User: The target is a phosphoesterase from Erysipelotrichales: MKIGIISDTHNVLRNDVLEELQTCDYILHAGDIMKEEILEKLKKTAPLIVVKGNNDYLMLNEEEYFTLAGYRFYMVHQIGEKKDVDFYIYGHSHRYECYIQNGVQYLNPGSCGRKRFSLPLTYIILILNPNGYEIIQKDVQ

The starting minibinder is: MLREILVRRFRRLFSPGTRTTYFKIGSGNVMIQVISEDPETGSHRLEVLARPNPEAPEEAVLEEPITAREEEVERKVDEVLEEVERVVEKALQ

Predicted complex (target, then binder):
Amino acid sequence: MKIGIISDTHNVLRNDVLEELQTCDYILHAGDIMKEEILEKLKKTAPLIVVKGNNDYLMLNEEEYFTLAGYRFYMVHQIGEKKDVDFYIYGHSHRYECYIQNGVQYLNPGSCGRKRFSLPLTYIILILNPNGYEIIQKDVQ
Amino acid sequence: MLREILVRRFRRLFSPGTRTTYFKIGSGNVMIQVISEDPETGSHRLEVLARPNPEAPEEAVLEEPITAREEEVERKVDEVLEEVERVVEKALQ
């Protein structure tokens, strides 16, 4: 199973990101979408799970629990309390983060939307298998 | 087979925009990542990461600079494979 993980698009969905997402089984968006047209475009690209960011006025849930390929997920825009899951997905900081703590894989895809100062634009491709997973950091071209 | 995994993961770095691949070995105390440092020169870095216990942060127990073009990946993996296998096996004990 191939999952595209993006966040903090802030009214921008770049073509190279969209092309990669078209090959995914699921898209996860950790919040700050802002424009409804971006949300609609993502929904047409692949099955979408999305949470509300601090800059969103869209009718979205603030957090989501779900299972994909036998792995348990928690997604929220801002990192907070520990959760008993396999993957903890968050955004907000616009910084790529990938680490394990107490058996939980924490992932922040960074921002793939608007360039801000010297911060690189990034997103994650997550590949799930029955015996493990692979996390691929992508730089936006 | 670690060799096949390393070759397949290293090749991913030659896809456009791919910066890092990160994956677990065994039950999750050992991870490997391969990082594209300079795609124009083919400069990469392979790291074996381990946690001394479940609460501890990951620490690099091996850092291996690798210069390779895509066609050289199998040969370059073969050059480091014994050391990577040794370090992974020790970290899994």
């Amino acid at each position: 199973m191939k999952i595209g993980i993006i966040s903090d698009t802030h009214n921008v969905l770049r073509n190279d990101v969209l092309e990669e997402l078209q090959t995914c089984d699921y898209i996860l968006h950790a919040g700050d979408i802002m424009k409804e047209e971006i949300l609609e475009k993502l929904k047409k690209t692949a099955p979408l799970i999305v949470v509300k960011g601090n800059n969103d006025y869209l009718m979205l849930n603030e957090e989501e629990y779900f299972t994909l390929a036998g792995y348990r997920f928690y997604m929220v825009h801002q990192i907070g309390e520990k959760k008993d899951v396999d993957f903890y997905i968050y955004g907000h900081s616009h910084r790529y983060e990938c680490y394990i703590q107490n058996g939980v894989q924490y992932l922040n895809p960074g921002s793939c939307g608007r360039k801000r100062f010297s911060l690189p634009l990034t997103y994650i491709i997550l590949i799930l298998n029955p015996n493990g997973y692979e996390i691929i950091q992508k730089d936006v071209q | 087979m670690l060799r096949e995994i390393l070759v397949r993961r290293f090749r991913r770095l030659f896809s456009p925009g791919t910066r890092t691949t990160y994956f677990k070995i065994g039950s999750g105390n050992v991870m490997i990542q391969v990082i594209s440092e300079d795609p124009e020169t083919g400069s990469h870095r392979l790291e074996v990461l381990a946690r001394p216990n479940p609460e501890a942060p990951e620490e690099a127990v091996l850092e291996e600079p690798i210069t390779a073009r895509e066609e050289e990946v199998e040969r370059k993996v073969d050059e480091v494979l014994e050391e990577v296998e040794r370090v992974v096996e020790k970290a899994l004990q």

All structures and outcomes here come from computation rather than measurement. How does the binder change Y22Q fare?

Model: Y22Q is predicted to be harmful. Tyr22, in the binder's first strand, rests against target Cys98 and Ile135 and shares a backbone hydrogen bond with Ile135. The candidate cannot be placed reliably on the target, so its contacts are unknown, but glutamine probably covers this nonpolar patch less well than a ring.

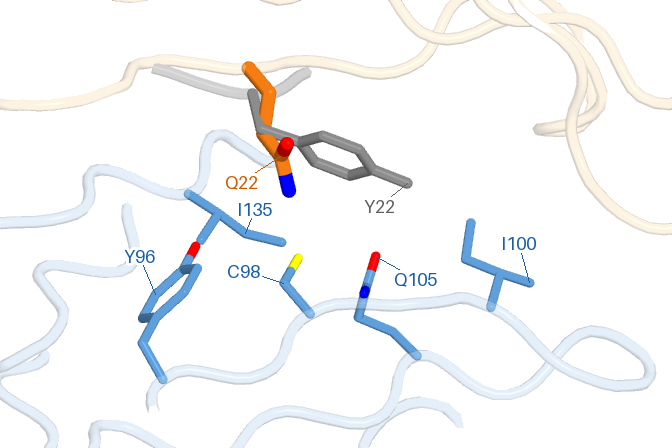
Y22Q is shown with the old side chain in gray, the new one in orange, and target Tyr96, Cys98, Ile100, Gln105 and Ile135 in blue. These views use one predicted model apiece and draw its polar contacts as dashes; only those that persist from model to model count as bonds in the text.

User: What about G17M?

Model: This change is predicted to be very harmful, so the starting design remains the running best. The binder's loop residue Gly17 makes a backbone hydrogen bond with target Asp139. With methionine, no dependable arrangement of the complex emerges. The loop may need glycine's small size or backbone freedom.

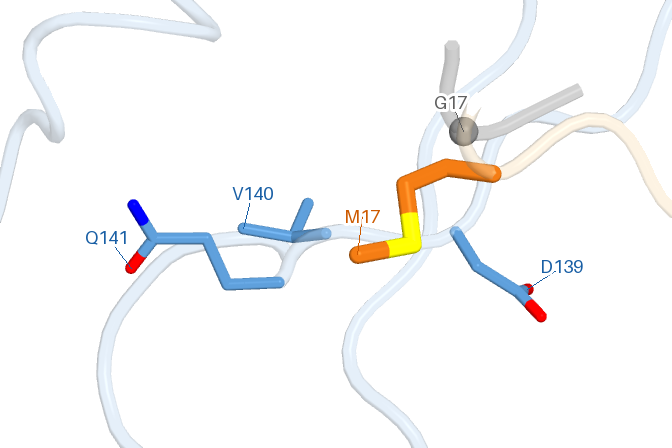
G17M is shown with target Asp139, Val140 and Gln141.

User: What does T20S do?

Model: It is predicted to be very helpful, and this candidate becomes the running best. Thr20, in the binder's first strand, lies against target Gln137 and hydrogen-bonds to it through both backbone and side chain. Serine keeps the bonds but gives up the packing. Elsewhere, binder Thr21 gains a hydrogen bond to target Glu134, and binder Met31 meets target Tyr133. Removing the methyl group may let the paired strands settle together better.

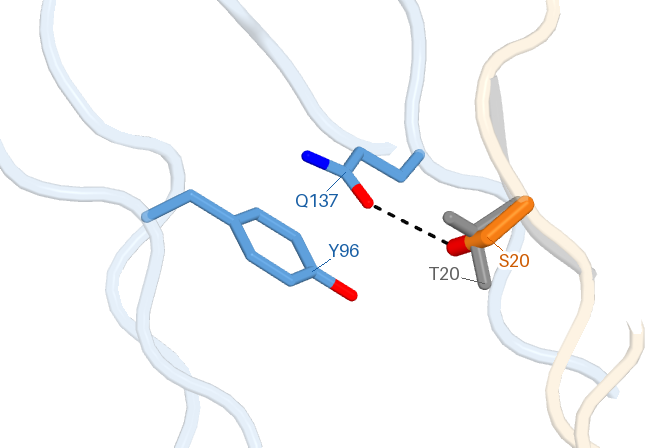
T20S appears beside target Tyr96 and Gln137.

User: And E58F on top of that?

Model: E58F is predicted to be strongly harmful. In the running best, the binder's loop residue Glu58 leans on target Ile100. Phenylalanine might seem a natural partner for isoleucine, yet the candidate has no trustworthy docked structure. The ring may be too bulky for the space.

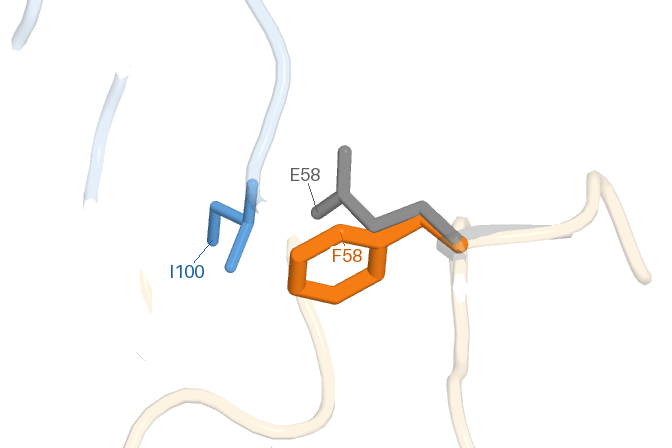
The E58F candidate is laid onto the earlier design's pose, beside target Ile100.

User: How does R8E compare?

Model: The change is predicted to be helpful, making R8E/T20S the running best. Position 8 is in the binder's first helix, and neither arginine nor glutamate holds a consistent contact with the target there. The contacts do not explain the gain.

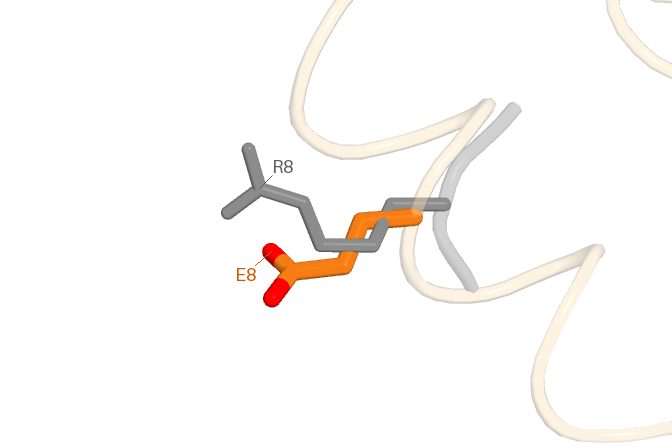
R8E is shown with no target residue close enough to draw.

User: What happens with R12Y?

Model: This candidate's change is predicted to be very harmful. From the binder's first helix, Arg12 lies against target Glu134 and Ile136 and forms a salt bridge with Glu134. The tyrosine version's placement is uncertain, but a neutral ring cannot supply that charge pairing, which is a likely reason for the drop.

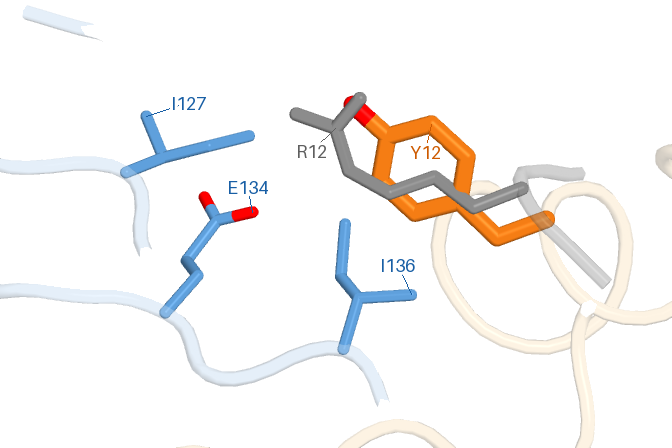
R12Y is drawn with target Ile127, Glu134 and Ile136.

User: What about E58S?

Model: Serine here is predicted to be harmful. Binder Glu58 only grazes target Ile100 in the running best, and serine keeps no lasting contact with the target. Since both a larger and a smaller residue do worse, glutamate's reach or charge may matter, though so light a contact is thin evidence.

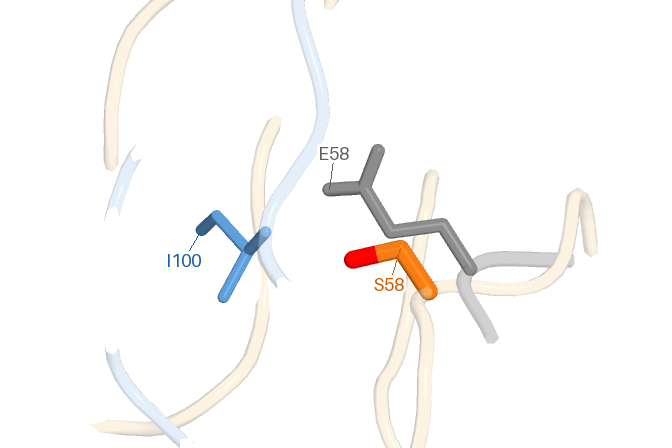
E58S is shown near target Ile100.

User: And G17D?

Model: G17D is predicted to be harmful. Aspartate keeps glycine's backbone hydrogen bond with target Asp139 and adds a hydrogen bond to target Gln141, but it also brings a negative charge near target Asp16. Repulsion may contribute. Because uncharged methionine also does badly, a preference for glycine in this loop is the likelier shared explanation.

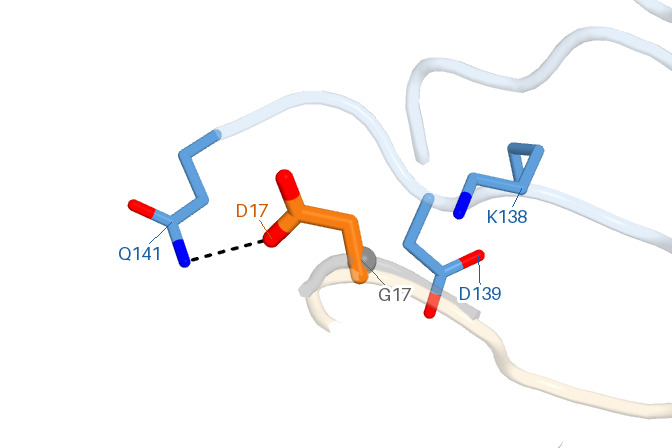
G17D appears with target Lys138, Asp139 and Gln141.

User: How does K24L do?

Model: It is predicted to be severely harmful. Lys24, in the binder's first strand, just brushes target Tyr133, whereas leucine sits against both Tyr133 and Ile100. However, binder Phe23 loses its contact with target Glu134, and binder Met31 loses its contact with Tyr133. The added local packing seems to come at the expense of the surrounding fit.

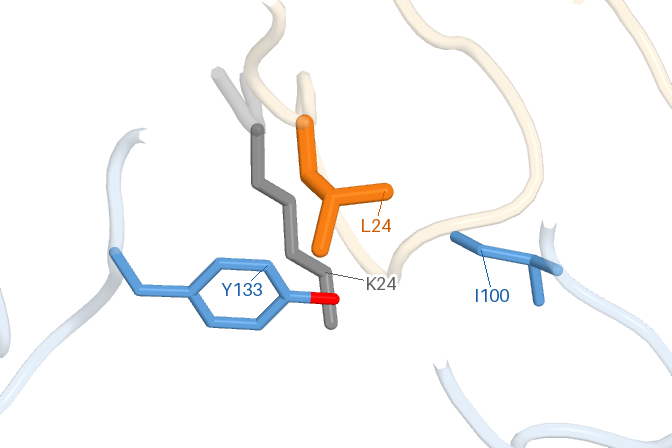
K24L is shown with target Ile100 and Tyr133.

User: What is the effect of R9N?

Model: The effect is predicted to be harmful. Arg9, in the binder's first helix, presses against target Glu134 and forms a salt bridge with it, while the shorter, neutral asparagine hardly reaches it. Binder Arg12 also loses its packing against Glu134, Thr21 its hydrogen bond there, and Met31 its contact with target Tyr133. Binder Glu8 now sits near Glu134, so an attraction appears to give way to a repulsion.

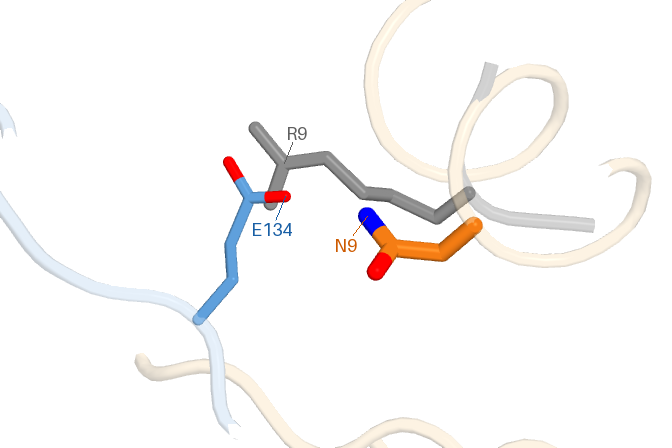
R9N is drawn beside target Glu134.

User: What about K24P?

Model: K24P is predicted to be helpful, and it joins R8E/T20S in the running best. Lysine's glancing touch on target Tyr133 becomes proper packing with proline. Proline often disrupts strands, but here its compact ring may fit against the tyrosine without disturbing neighbouring contacts as leucine does.

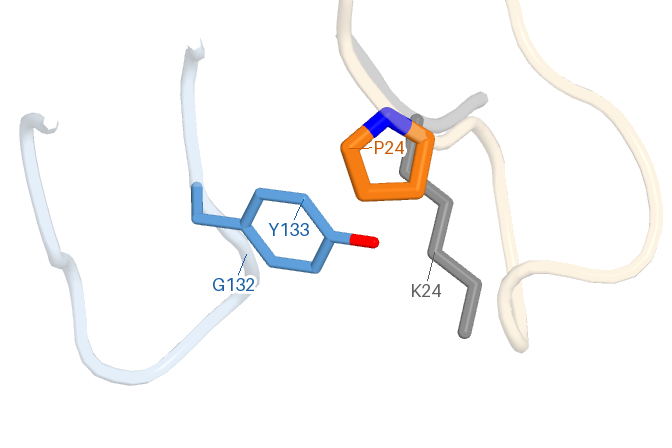
K24P appears with target Gly132 and Tyr133.

User: How does G28W fare on that design?

Model: Tryptophan there is predicted to be very harmful. The binder's loop residue Gly28 lightly touches target Ile100, and tryptophan finds no stable contact. Binder Pro54 gains packing against Ile100, but binder Met31 and Arg51 lose theirs, and Met31 also leaves target Tyr133. The large residue probably shifts how the binder sits.

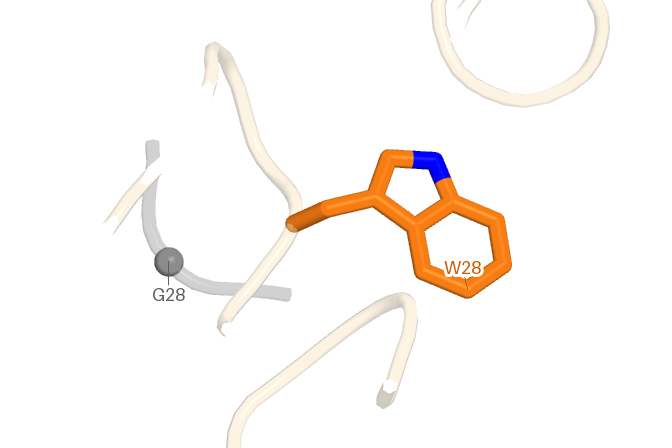
G28W is shown with the old binder laid onto the new pose and no target residue close enough to draw.

User: And Y22F?

Model: This change is predicted to be harmful. Phenylalanine keeps tyrosine's contacts with target Cys98 and Ile135, including the backbone hydrogen bond, and also reaches target Ile100. Meanwhile, binder Glu58 parts from Ile100 and binder Met31 from target Tyr133. The hydroxyl may help position the ring, although no hydrogen bond from it to the target is evident.

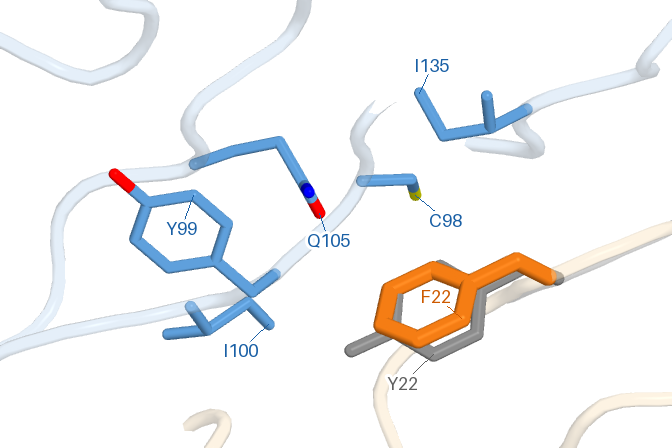
Y22F is drawn with target Cys98, Tyr99, Ile100, Gln105 and Ile135.

User: What does R9N do now that the binder has Pro24?

Model: In this setting it is predicted to be strongly harmful. Asparagine does lie against target Glu134, but arginine's salt bridge is gone. Again binder Arg12 loses its packing and Thr21 its hydrogen bond with Glu134, and Met31 leaves target Tyr133. Binder Thr21 now meets target Ile136, and binder Arg51 and Glu58 hydrogen-bond to the backbone of target Ile100, but these gains apparently cannot compensate.

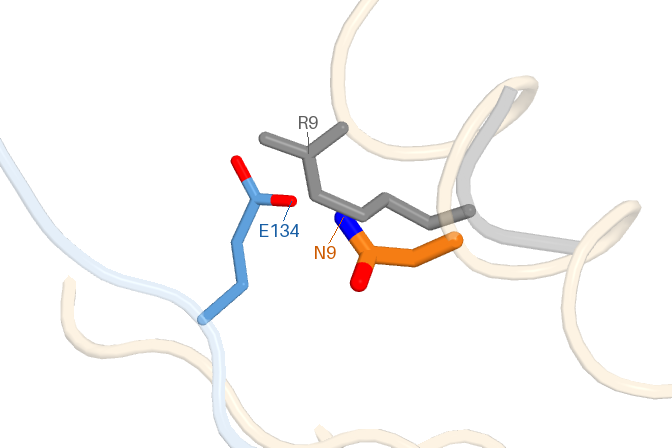
R9N is shown next to target Glu134.

User: How about Y22H?

Model: Y22H is predicted to be harmful. Histidine retains the contact with target Cys98 and the backbone hydrogen bond with target Ile135, but loses tyrosine's packing against Ile135. A smaller, more polar ring probably covers this patch less well.

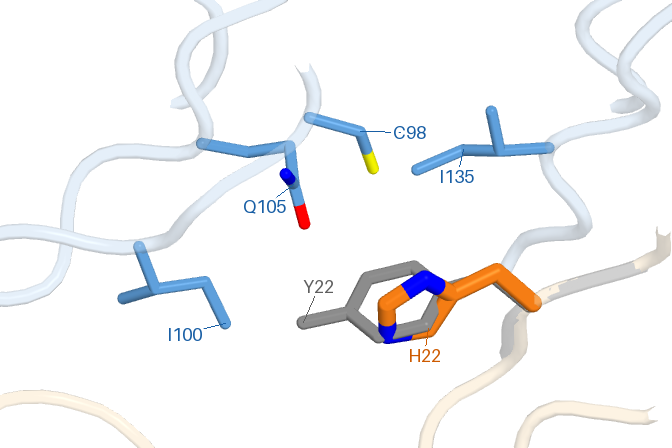
Y22H appears with target Cys98, Ile100, Gln105 and Ile135.

User: What happens with T18E?

Model: It is predicted to be harmful. The binder's loop residue Thr18 hydrogen-bonds to target Lys138. Glutamate instead lies along that lysine and forms a salt bridge, but the backbone of binder Pro16 loses its hydrogen bond to Lys138, and binder Arg12 loses its packing against target Glu134. The new charge pair seems to be worth less than the contacts it displaces.

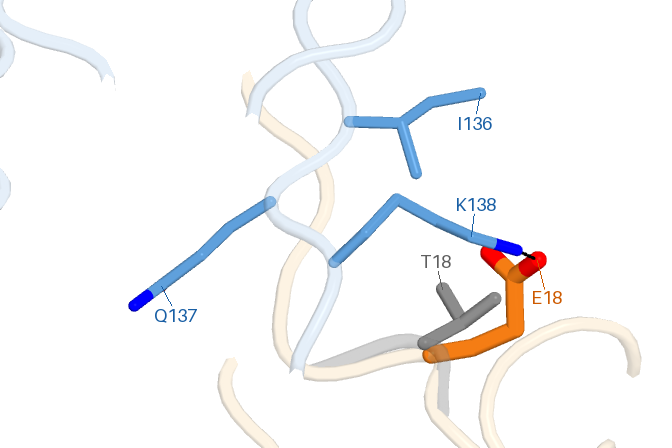
T18E is shown with target Ile136, Gln137 and Lys138.

User: Which candidate is best overall?

Model: R8E/T20S/K24P ranks far above the start and has a confidently predicted interface. Its sequence is: MLREILVERFRRLFSPGTRSTYFPIGSGNVMIQVISEDPETGSHRLEVLARPNPEAPEEAVLEEPITAREEEVERKVDEVLEEVERVVEKALQ

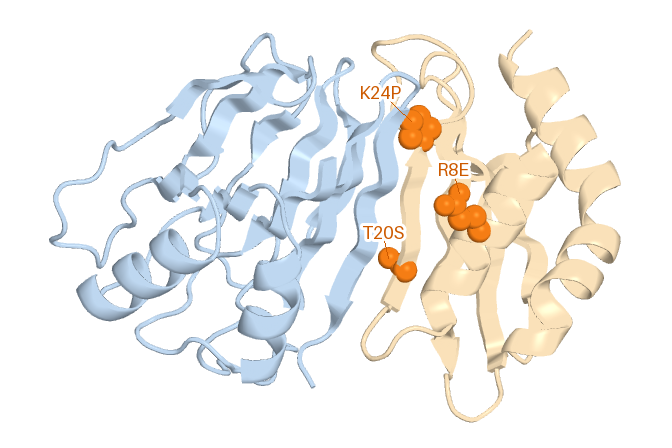
The whole final complex is shown with the target in pale blue, the binder in pale orange and the R8E/T20S/K24P side chains as orange spheres.

User: What does this target want from a binder?

Model: The predictions favor a loop and strand that pair with the target's backbone, joining binder Gly17 to target Asp139, Arg19 and Ser20 to target Gln137, and Tyr22 to target Ile135. Along this stretch they prefer glycine at 17, threonine over glutamate at 18 facing target Lys138, and serine over threonine at 20.

They also favor positive side chains opposite the target's acids. Binder Arg9 and Arg12 pair with target Glu134, and the neutral replacements tried at both rank lower. Binder Arg19 pairs with target Asp139, though no candidate tests it. Glutamate is preferred to arginine at binder position 8, for unclear reasons.

On the nonpolar surface, the preferred fit has binder Tyr22 over target Cys98 and Ile135, a compact Pro24 against target Tyr133, and Met31 spanning target Ile100 and Tyr133, with binder Arg51 and Glu58 also against Ile100. The predictions argue against bulk at binder positions 17, 28 and 58, serine at 58, leucine at 24, and even close substitutes for Tyr22, and they warn against gaining a local contact at the cost of those around it.